# Fitting a nanobody loop between a strand and a helix on PqqD

An exposed β-strand beside a helix poses two chemical problems at once. The strand's backbone needs hydrogen-bond partners at the right spacing and angle, while the helix presents an uneven mix of oily, polar and charged side chains. A nanobody faced such a site on coenzyme PQQ synthesis protein D (PqqD) from Pedobacter sp. BAL39. All the structures and outcomes here were computed, not measured.

The target sequence: MDKIQLSTLIERNPEIMATAIDGEFVMMSIETGKYYGLNNIGSRIWELIEKKSDVTSICHQLTEEYNVIEDECNQQVIELLEQMKAQNIINTY

The starting nanobody: QVQLQESGGGLVQPGGSLRLSCAASGSDKIFNEMGWYRQPPGKQREWVATITSGGRANYADSVKGRFAISRDNAKNTVYLQMNDLKPEDTAVYYCNAERAGLYSWGQGTQVTVSS

The predicted pose of the binder on its target:
């Protein structure tokens, strides 16, 4: 199974219900009943993937918003997306 | 998928002790942080203790000196030793685990401290 790369397309799993509390998402899987949470950067990523988006676009937007080095942003975003993929919170293409 | 399963809750008299365990399965990665939260009856969930992958522990003031958090990274398990339990410690205790900004939660285990 391929690792997430900059060209990978990211899509929300529609089985995940999410609501924002104080700017951070709390999420529940309808299928399993499990709960998850995202910190503020992860919550921004959740907003950015309201429509299917590639990793490059997500990272570009974050570097404009947060004054971070692009390579560090890419690495951190990919690690978070891998964790979300492992929990079936997102689909990847 | 990561699954968190708490155990060790129950009914105990004031002054007693319990040890909670929470095993994380479905991941071979070490979590940056694991911890315990609790929700007393009719109240919001509150933080109890956290421990980093390197073993640095932090506690809420209300439990310092009575509770001890530890973890076994090889078993992906976090523990909460609860001593000198008081009626106000009655709550559902939840474990959580964090990596890369994603938090996963367990289903909770009931602790009741009552005569």
């Amino acid at each position: 199974m391929d690792k997430i790369q900059l060209s990978t397309l990211i899509e929300r799993n529609p089985e995940i219900m999410a609501t924002a509390i104080d700017g951070e998402f709390v999420m529940m899987s309808i299928e399993t009943g499990k709960y998850y949470g995202l910190n503020n950067i992860g919550s921004r990523i959740w907003e950015l993937i309201e429509k299917k988006s590639d990793v490059t676009s997500i990272c570009h937007q974050l570097t404009e918003e947060y004054n971070v080095i692009e390579d560090e942003c890419n690495q951190q975003v990919i690690e978070l997306l891998e964790q979300m993929k492992a929990q079936n919170i997102i689909n990847t293409y | 998928q990561v699954q968190l399963q708490e155990s060790g809750g129950g009914l105990v008299q004031p002054g007693g002790s319990l040890r909670l365990s929470c095993a994380a399965s479905g991941s071979d990665k070490i979590f940056n942080e694991m911890g315990w939260y609790r929700q007393p009856p009719g109240k919001q969930r509150e933080w109890v203790a956290t421990i980093t992958s390197g073993g640095r522990a932090n506690y809420a003031d209300s439990v310092k000196g009575r509770f001890a958090i530890s973890r076994d990274n090889a078993k992906n398990t976090v523990y909460l030793q609860m001593n000198d339990l008081k009626p106000e410690d009655t709550a559902v205790y939840y474990c959580n685990a964090e990596r890369a900004g994603l938090y996963s939660w367990g289903q909770g285990t009931q602790v009741t401290v009552s005569s």

Residues are numbered sequentially along each chain, not by an antibody scheme. In the starting model, the nanobody relied mostly on its third binding loop, CDR3, and the framework residue just after it. Its G101, Y103 and W105 formed backbone hydrogen bonds with target N39, G37 and Y35, respectively, while its R99, A100 and L102 met the target helix.

A script chose the substitutions, and each candidate was built from and compared with the current lead, the best design up to that point.

## 1. G101H

The short version for G101H: likely worse binding. Glycine in the CDR3 loop had bonded to the backbone of target N39, but with histidine there, the nanobody could not be placed reliably. Glycine takes little room and allows backbone angles that other residues resist, and either property may have mattered. The starting design remained the lead.

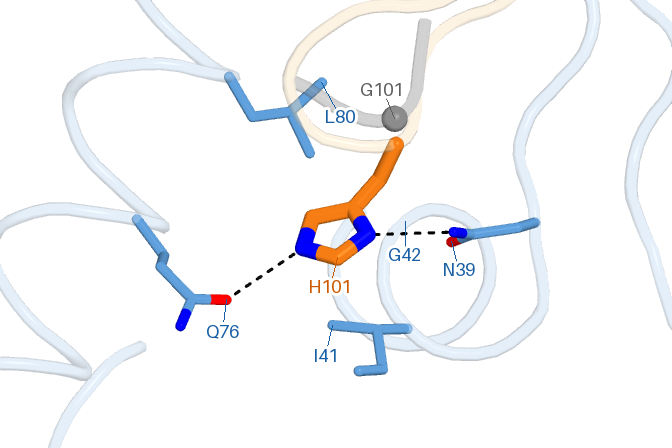
G101H near target N39, I41 and L80, with the old residue in gray, the new side chain in orange and target residues in blue. In every panel, a dashed line is a polar contact in that particular model; the text follows the consensus of the predictions, so the two can differ.

## 2. S104L

Once S104L was in place, the nanobody was predicted to bind more tightly. Serine had rested against target Y36, and leucine kept that contact while also reaching Q87 on the target helix. The longer, nonpolar side chain probably covered more of the surface between strand and helix. This candidate became the current lead.

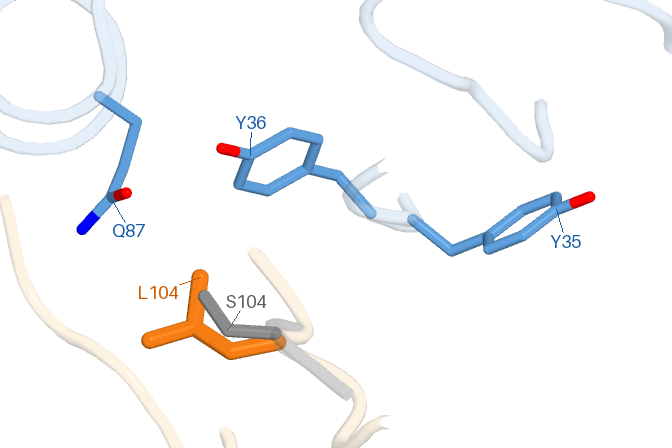
S104L beside target Y35, Y36 and Q87.

## 3. L102R

With L102R applied, binding was expected to weaken sharply. Leucine had nestled against target Q83, M84 and I89, whereas the arginine variant had no dependable pose. Methionine and isoleucine offer nothing to offset a charge, so a long, positive side chain was probably a poor match. The lead kept its leucine.

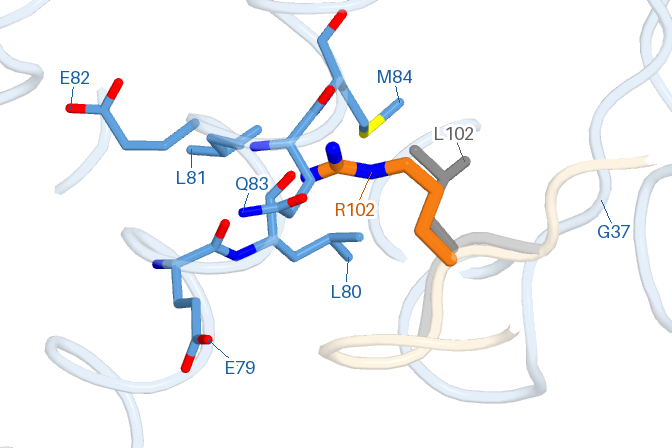
L102R laid onto the earlier design's pose, near target L80, Q83 and M84.

## 4. R99V/L104S

In brief, R99V/L104S likely made binding worse. Valine still touched target Q83 but lost arginine's salt bridge to E79, and serine kept target Y36 but gave up Q87. Elsewhere, binder V2 and L102 gained contacts with target Q87 and L38, respectively, while binder Q3 left target K34.

Undoing the helpful S104L could explain the decline, so the cost of valine itself was unclear. Neither substitution was kept.

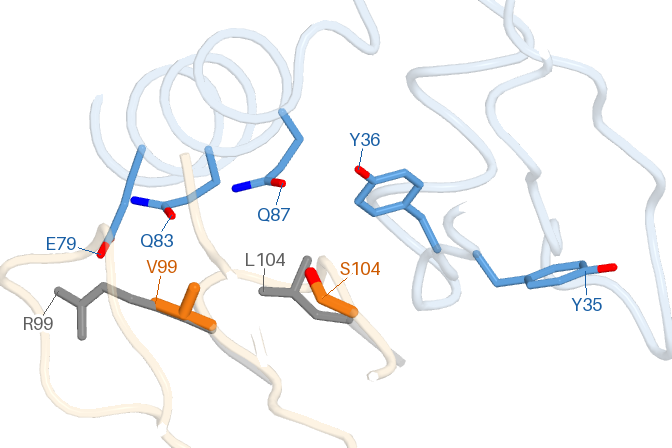
R99V/L104S with target Y36, E79, Q83 and Q87.

## 5. L102D

After L102D, the modelled nanobody bound far more loosely. Leucine's fit against target Q83, M84 and I89 gave way to an uncertain placement. Pulling a carboxylate out of water is costly, and with both charges now faring badly here, the patch appeared to prefer a nonpolar partner. The current lead stood.

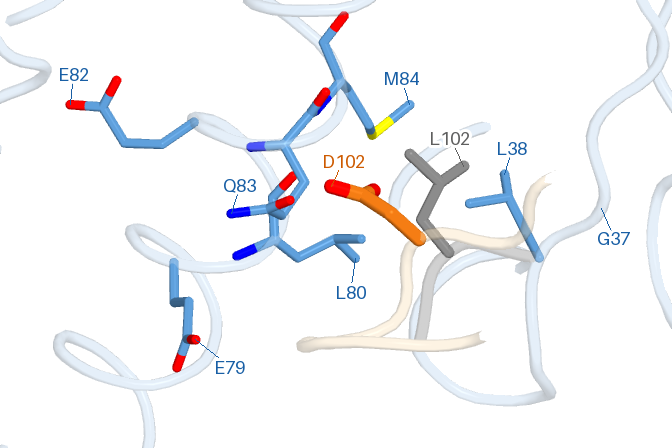
L102D overlaid on the earlier design's pose, among target L38, L80, Q83 and M84.

## 6. L102G/Y103E

When L102G/Y103E was applied, the predicted hold on the target weakened greatly. In the lead, L102 met the helix, while Y103 bonded to the backbone of target G37 and lay across G37, L38 and N39. The variant had no trustworthy pose and was dropped. It had both shed a hydrophobic side chain and gained a charge beside the strand, and the two effects could not be separated.

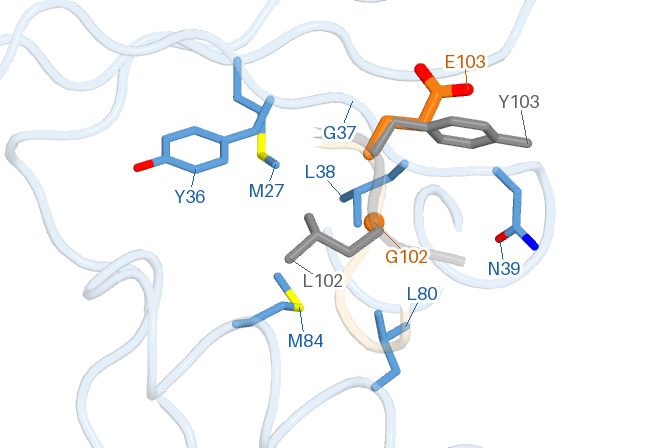
L102G/Y103E laid onto the earlier design's pose, with target G37, L38, N39 and M84.

## 7. R99L/L102F

The verdict on R99L/L102F: likely much worse binding. No convincing arrangement replaced R99's salt bridge to target E79 or L102's contacts around target M84. Phenylalanine is hydrophobic, but its broad, rigid ring may not have fitted where leucine did. Because the charge at binder position 99 disappeared too, that remained a guess. Both substitutions were discarded.

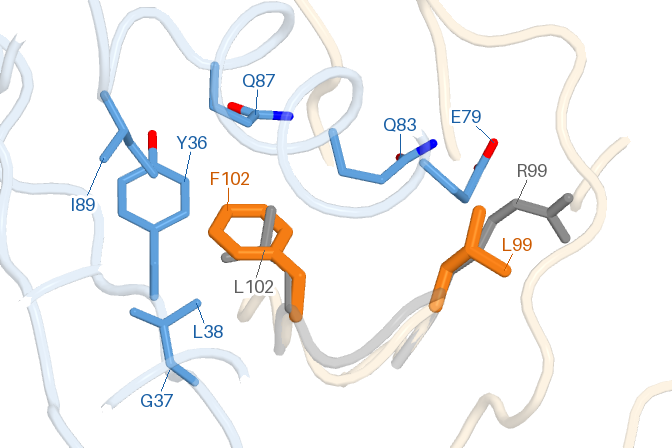
R99L/L102F near target Y36, E79, Q83 and I89.

## 8. G101S

Once it carried G101S, the nanobody was predicted to bind much more weakly. Serine is a small addition, yet the complex became too uncertain to show whether glycine's bond to target N39 survived. That suggested either a very tight space or a backbone shape suited to glycine, which stayed in the lead.

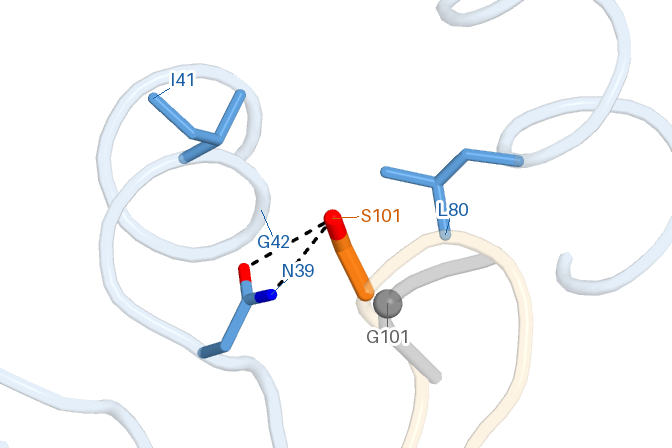
G101S next to target N39, I41, G42 and L80.

## 9. A100N/L102S

With A100N/L102S, binding was expected to fall off steeply. Alanine had sat against target E79 and L80, and leucine against Q83, M84 and I89. With both made polar, the nanobody found no clear resting place. Lost hydrophobic contact along the helix was a plausible cause, though neither substitution could be singled out. The lead was unchanged.

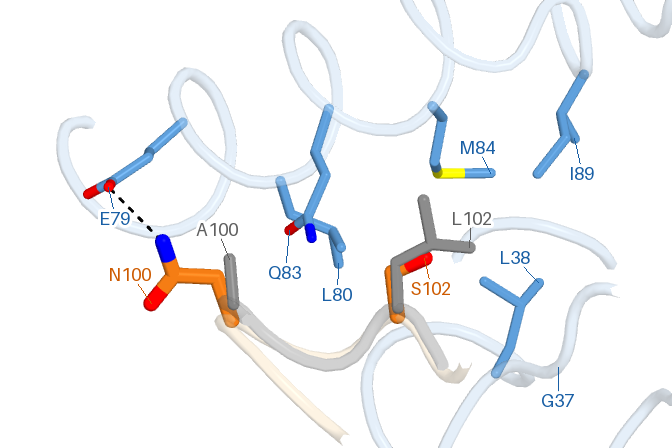
A100N/L102S with target E79, L80, Q83, M84 and I89.

## 10. T52D/Y103T

The short version for T52D/Y103T: likely better binding. Threonine preserved tyrosine's backbone bond and contact with target G37, although it no longer touched L38 or N39. Binder V2 also gained a backbone hydrogen bond to target Q87. Position 52, in the binder's CDR2, had no consistent contact before or after.

Threonine favors extended backbones and may have supported the strand pairing, but neither substitution was tested alone. Both went into the new lead.

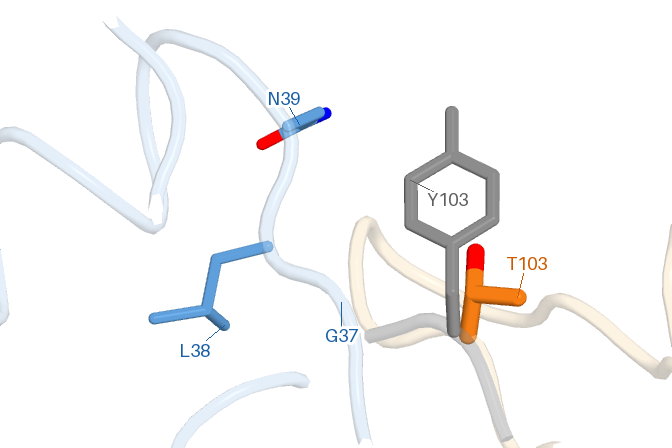
Y103T alongside target G37, L38 and N39.

## 11. R99K

Once R99K was introduced, the nanobody was predicted to hold the target more tightly. Arginine had formed a salt bridge with target E79 and had both touched Q83 and made a backbone hydrogen bond to it. Lysine kept the positive charge but, in this model, only leaned against Q83. The contacts did not explain the gain. This candidate became the current lead.

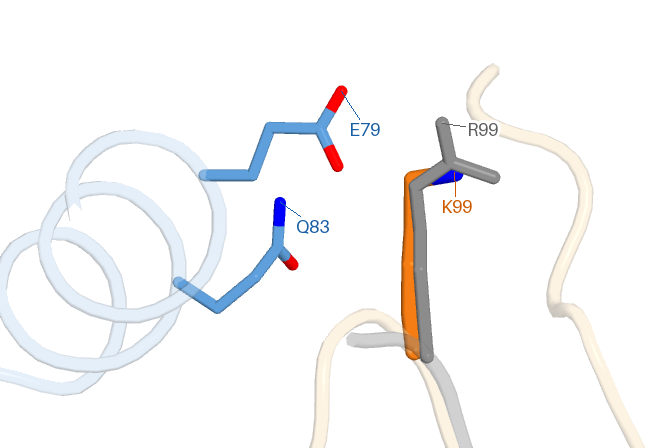
R99K beside target E79 and Q83.

## 12. G101D/L104W

When G101D/L104W was applied, computed binding weakened severely. The lead had paired G101 with target N39 and set L104 against target Y36 and Q87, but this variant could not be positioned with confidence. Earlier results made the loss of glycine a sufficient explanation, so little could be learned about tryptophan. Neither was carried forward.

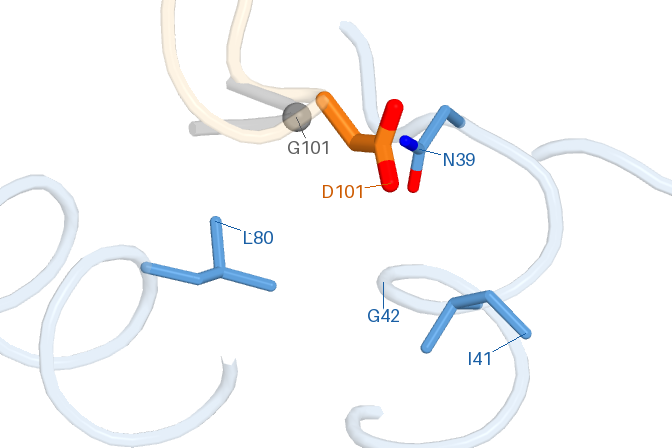
G101D superimposed on the earlier design's pose, near target N39, I41, G42 and L80.

## 13. G101S

In short, G101S on the updated lead likely made binding far worse. As before, a defined backbone bond to target N39 gave way to an unreliable pose. The nearby substitutions at binder positions 99 and 103 had apparently not relaxed the need for glycine, and it was retained.

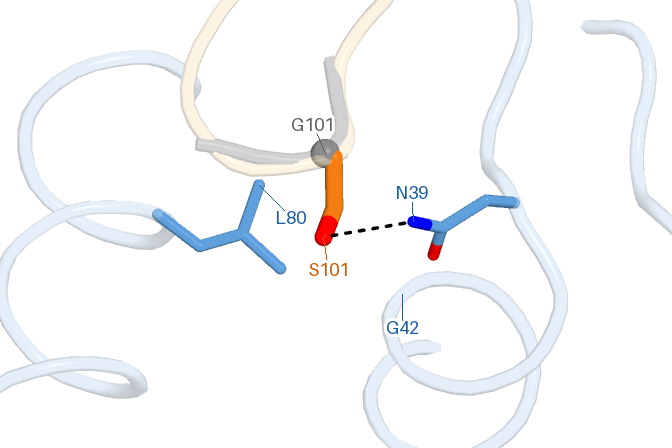
G101S with target N39, G42 and L80.

## 14. T103D/L104H

After T103D/L104H, the nanobody was expected to bind much more loosely. Yet aspartate kept the backbone bond and contact with target G37, histidine still met target Y36 and Q87, and binder V2 added a backbone hydrogen bond to target K34.

The contacts alone did not account for the drop. Aspartate is a poorer strand former than threonine, and histidine is more polar than leucine, so either may have made the same contacts less favorable. The pair was set aside.

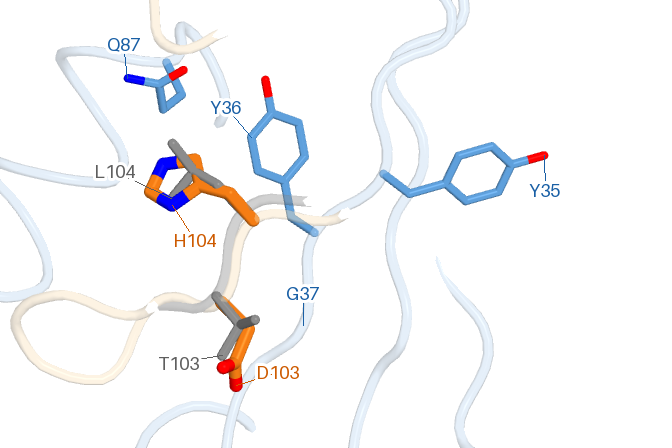
T103D/L104H beside target Y35, Y36, G37 and Q87.

## 15. A100W

With A100W applied, the predicted interaction became far weaker. Alanine had tucked against target E79 and L80, and exchanging its methyl for a bulky double ring left no credible pose. There was probably too little room against the helix. The lead kept alanine.

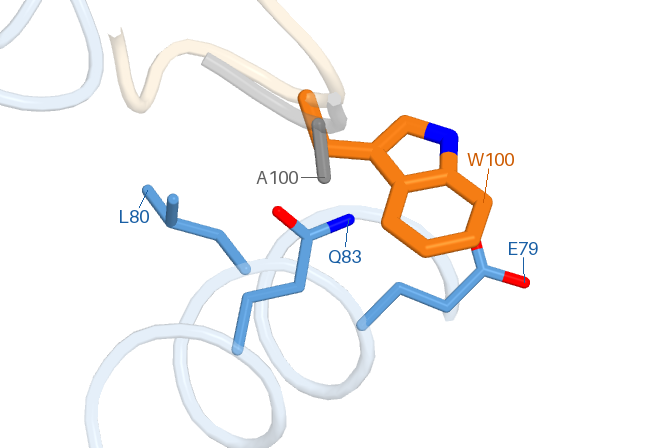
A100W near target E79, L80 and Q83.

## 16. G101V

The verdict on G101V: likely much worse binding. Valine's branched side chain restricts the backbone, and the pose that had joined glycine to target N39 was no longer well defined. Small, large, polar and nonpolar replacements had all lost ground, which pointed to glycine's flexibility or lack of a side chain. The current lead stood.

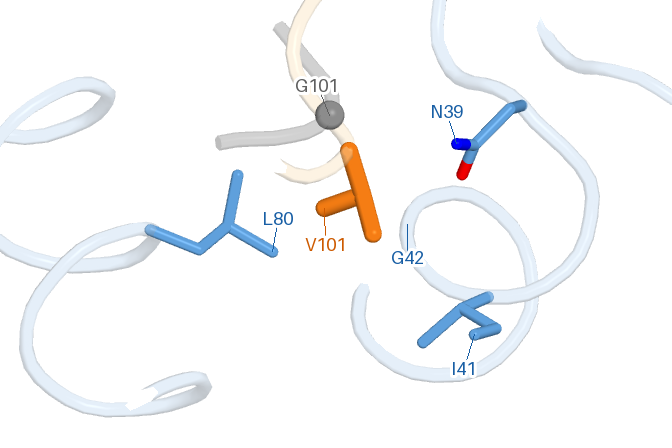
G101V among target N39, I41, G42 and L80.

## 17. A100V

Once A100V was made, the modelled nanobody bound far less tightly. Valine adds only two carbons, but alanine's fit against target E79 and L80 still gave way to an uncertain placement. Together with the tryptophan result, this suggested a strict size limit, and alanine stayed.

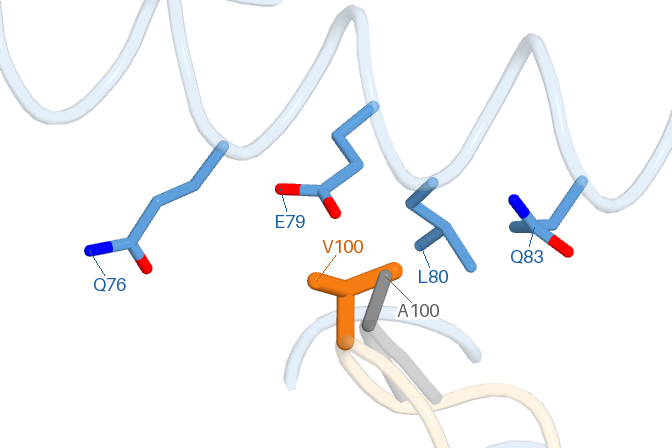
A100V with target Q76, E79, L80 and Q83.

## 18. K29T

When K29T was applied, binding was expected to strengthen. Lysine at this CDR1 position had made no lasting contact, and threonine only grazed target Q83. So faint a touch hardly explained the gain, though removing a long, charged side chain near the interface may have helped indirectly. The substitution was kept.

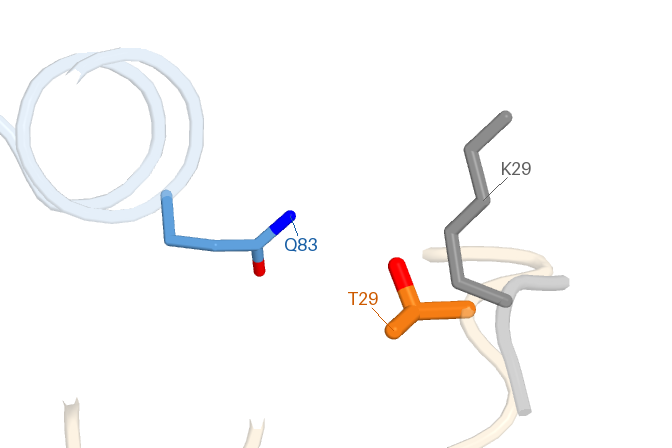
K29T and target Q83.

## The final design

Candidate 18 was the best design overall: QVQLQESGGGLVQPGGSLRLSCAASGSDTIFNEMGWYRQPPGKQREWVATIDSGGRANYADSVKGRFAISRDNAKNTVYLQMNDLKPEDTAVYYCNAEKAGLTLWGQGTQVTVSS

It carried K29T/T52D/R99K/Y103T/S104L and was predicted to bind far better than the start, with a confidently modelled interface. In this model, binder K99 did form a salt bridge with target E79, so its absence in candidate 11 should not be overread. At the nanobody's N-terminus, Q1 hydrogen-bonded to the backbone of target Q87, and Q3 rested against target K34.

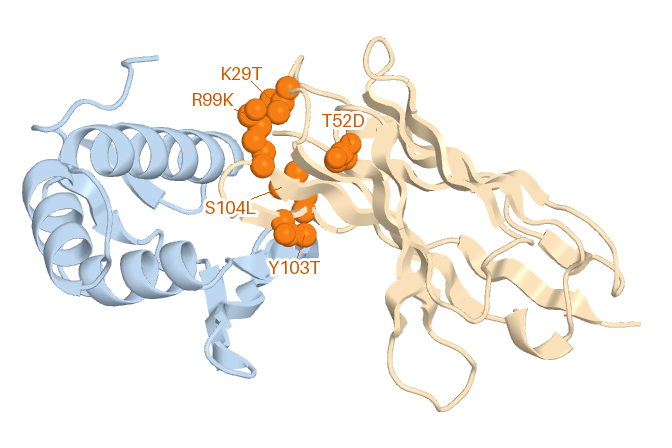
The whole final complex, with the target in pale blue, the binder in pale orange and side chains that differ from the start as orange spheres.

## What this target wants

The predictions favored a binder whose backbone at positions 101, 103 and 105 paired with target N39, G37 and Y35, with the W105 side chain lying against Y35 and Y36. At the center, they favored a tiny alanine at 100 against target E79 and L80, glycine at 101, and leucine at 102 against target Q83, M84 and I89.

The gains came around that core. Leucine at binder position 104 supplied a nonpolar partner for target Y36, and lysine at 99 kept a positive charge near target E79. Threonine was preferred at 29, and also at 103, although there only in combination with T52D.

The predictions argued against enlarging A100, replacing G101, putting a charge at 102, or combining aspartate at 103 with histidine at 104. Every candidate that altered the binder's alanine, glycine or leucine at positions 100 to 102 was predicted to bind worse.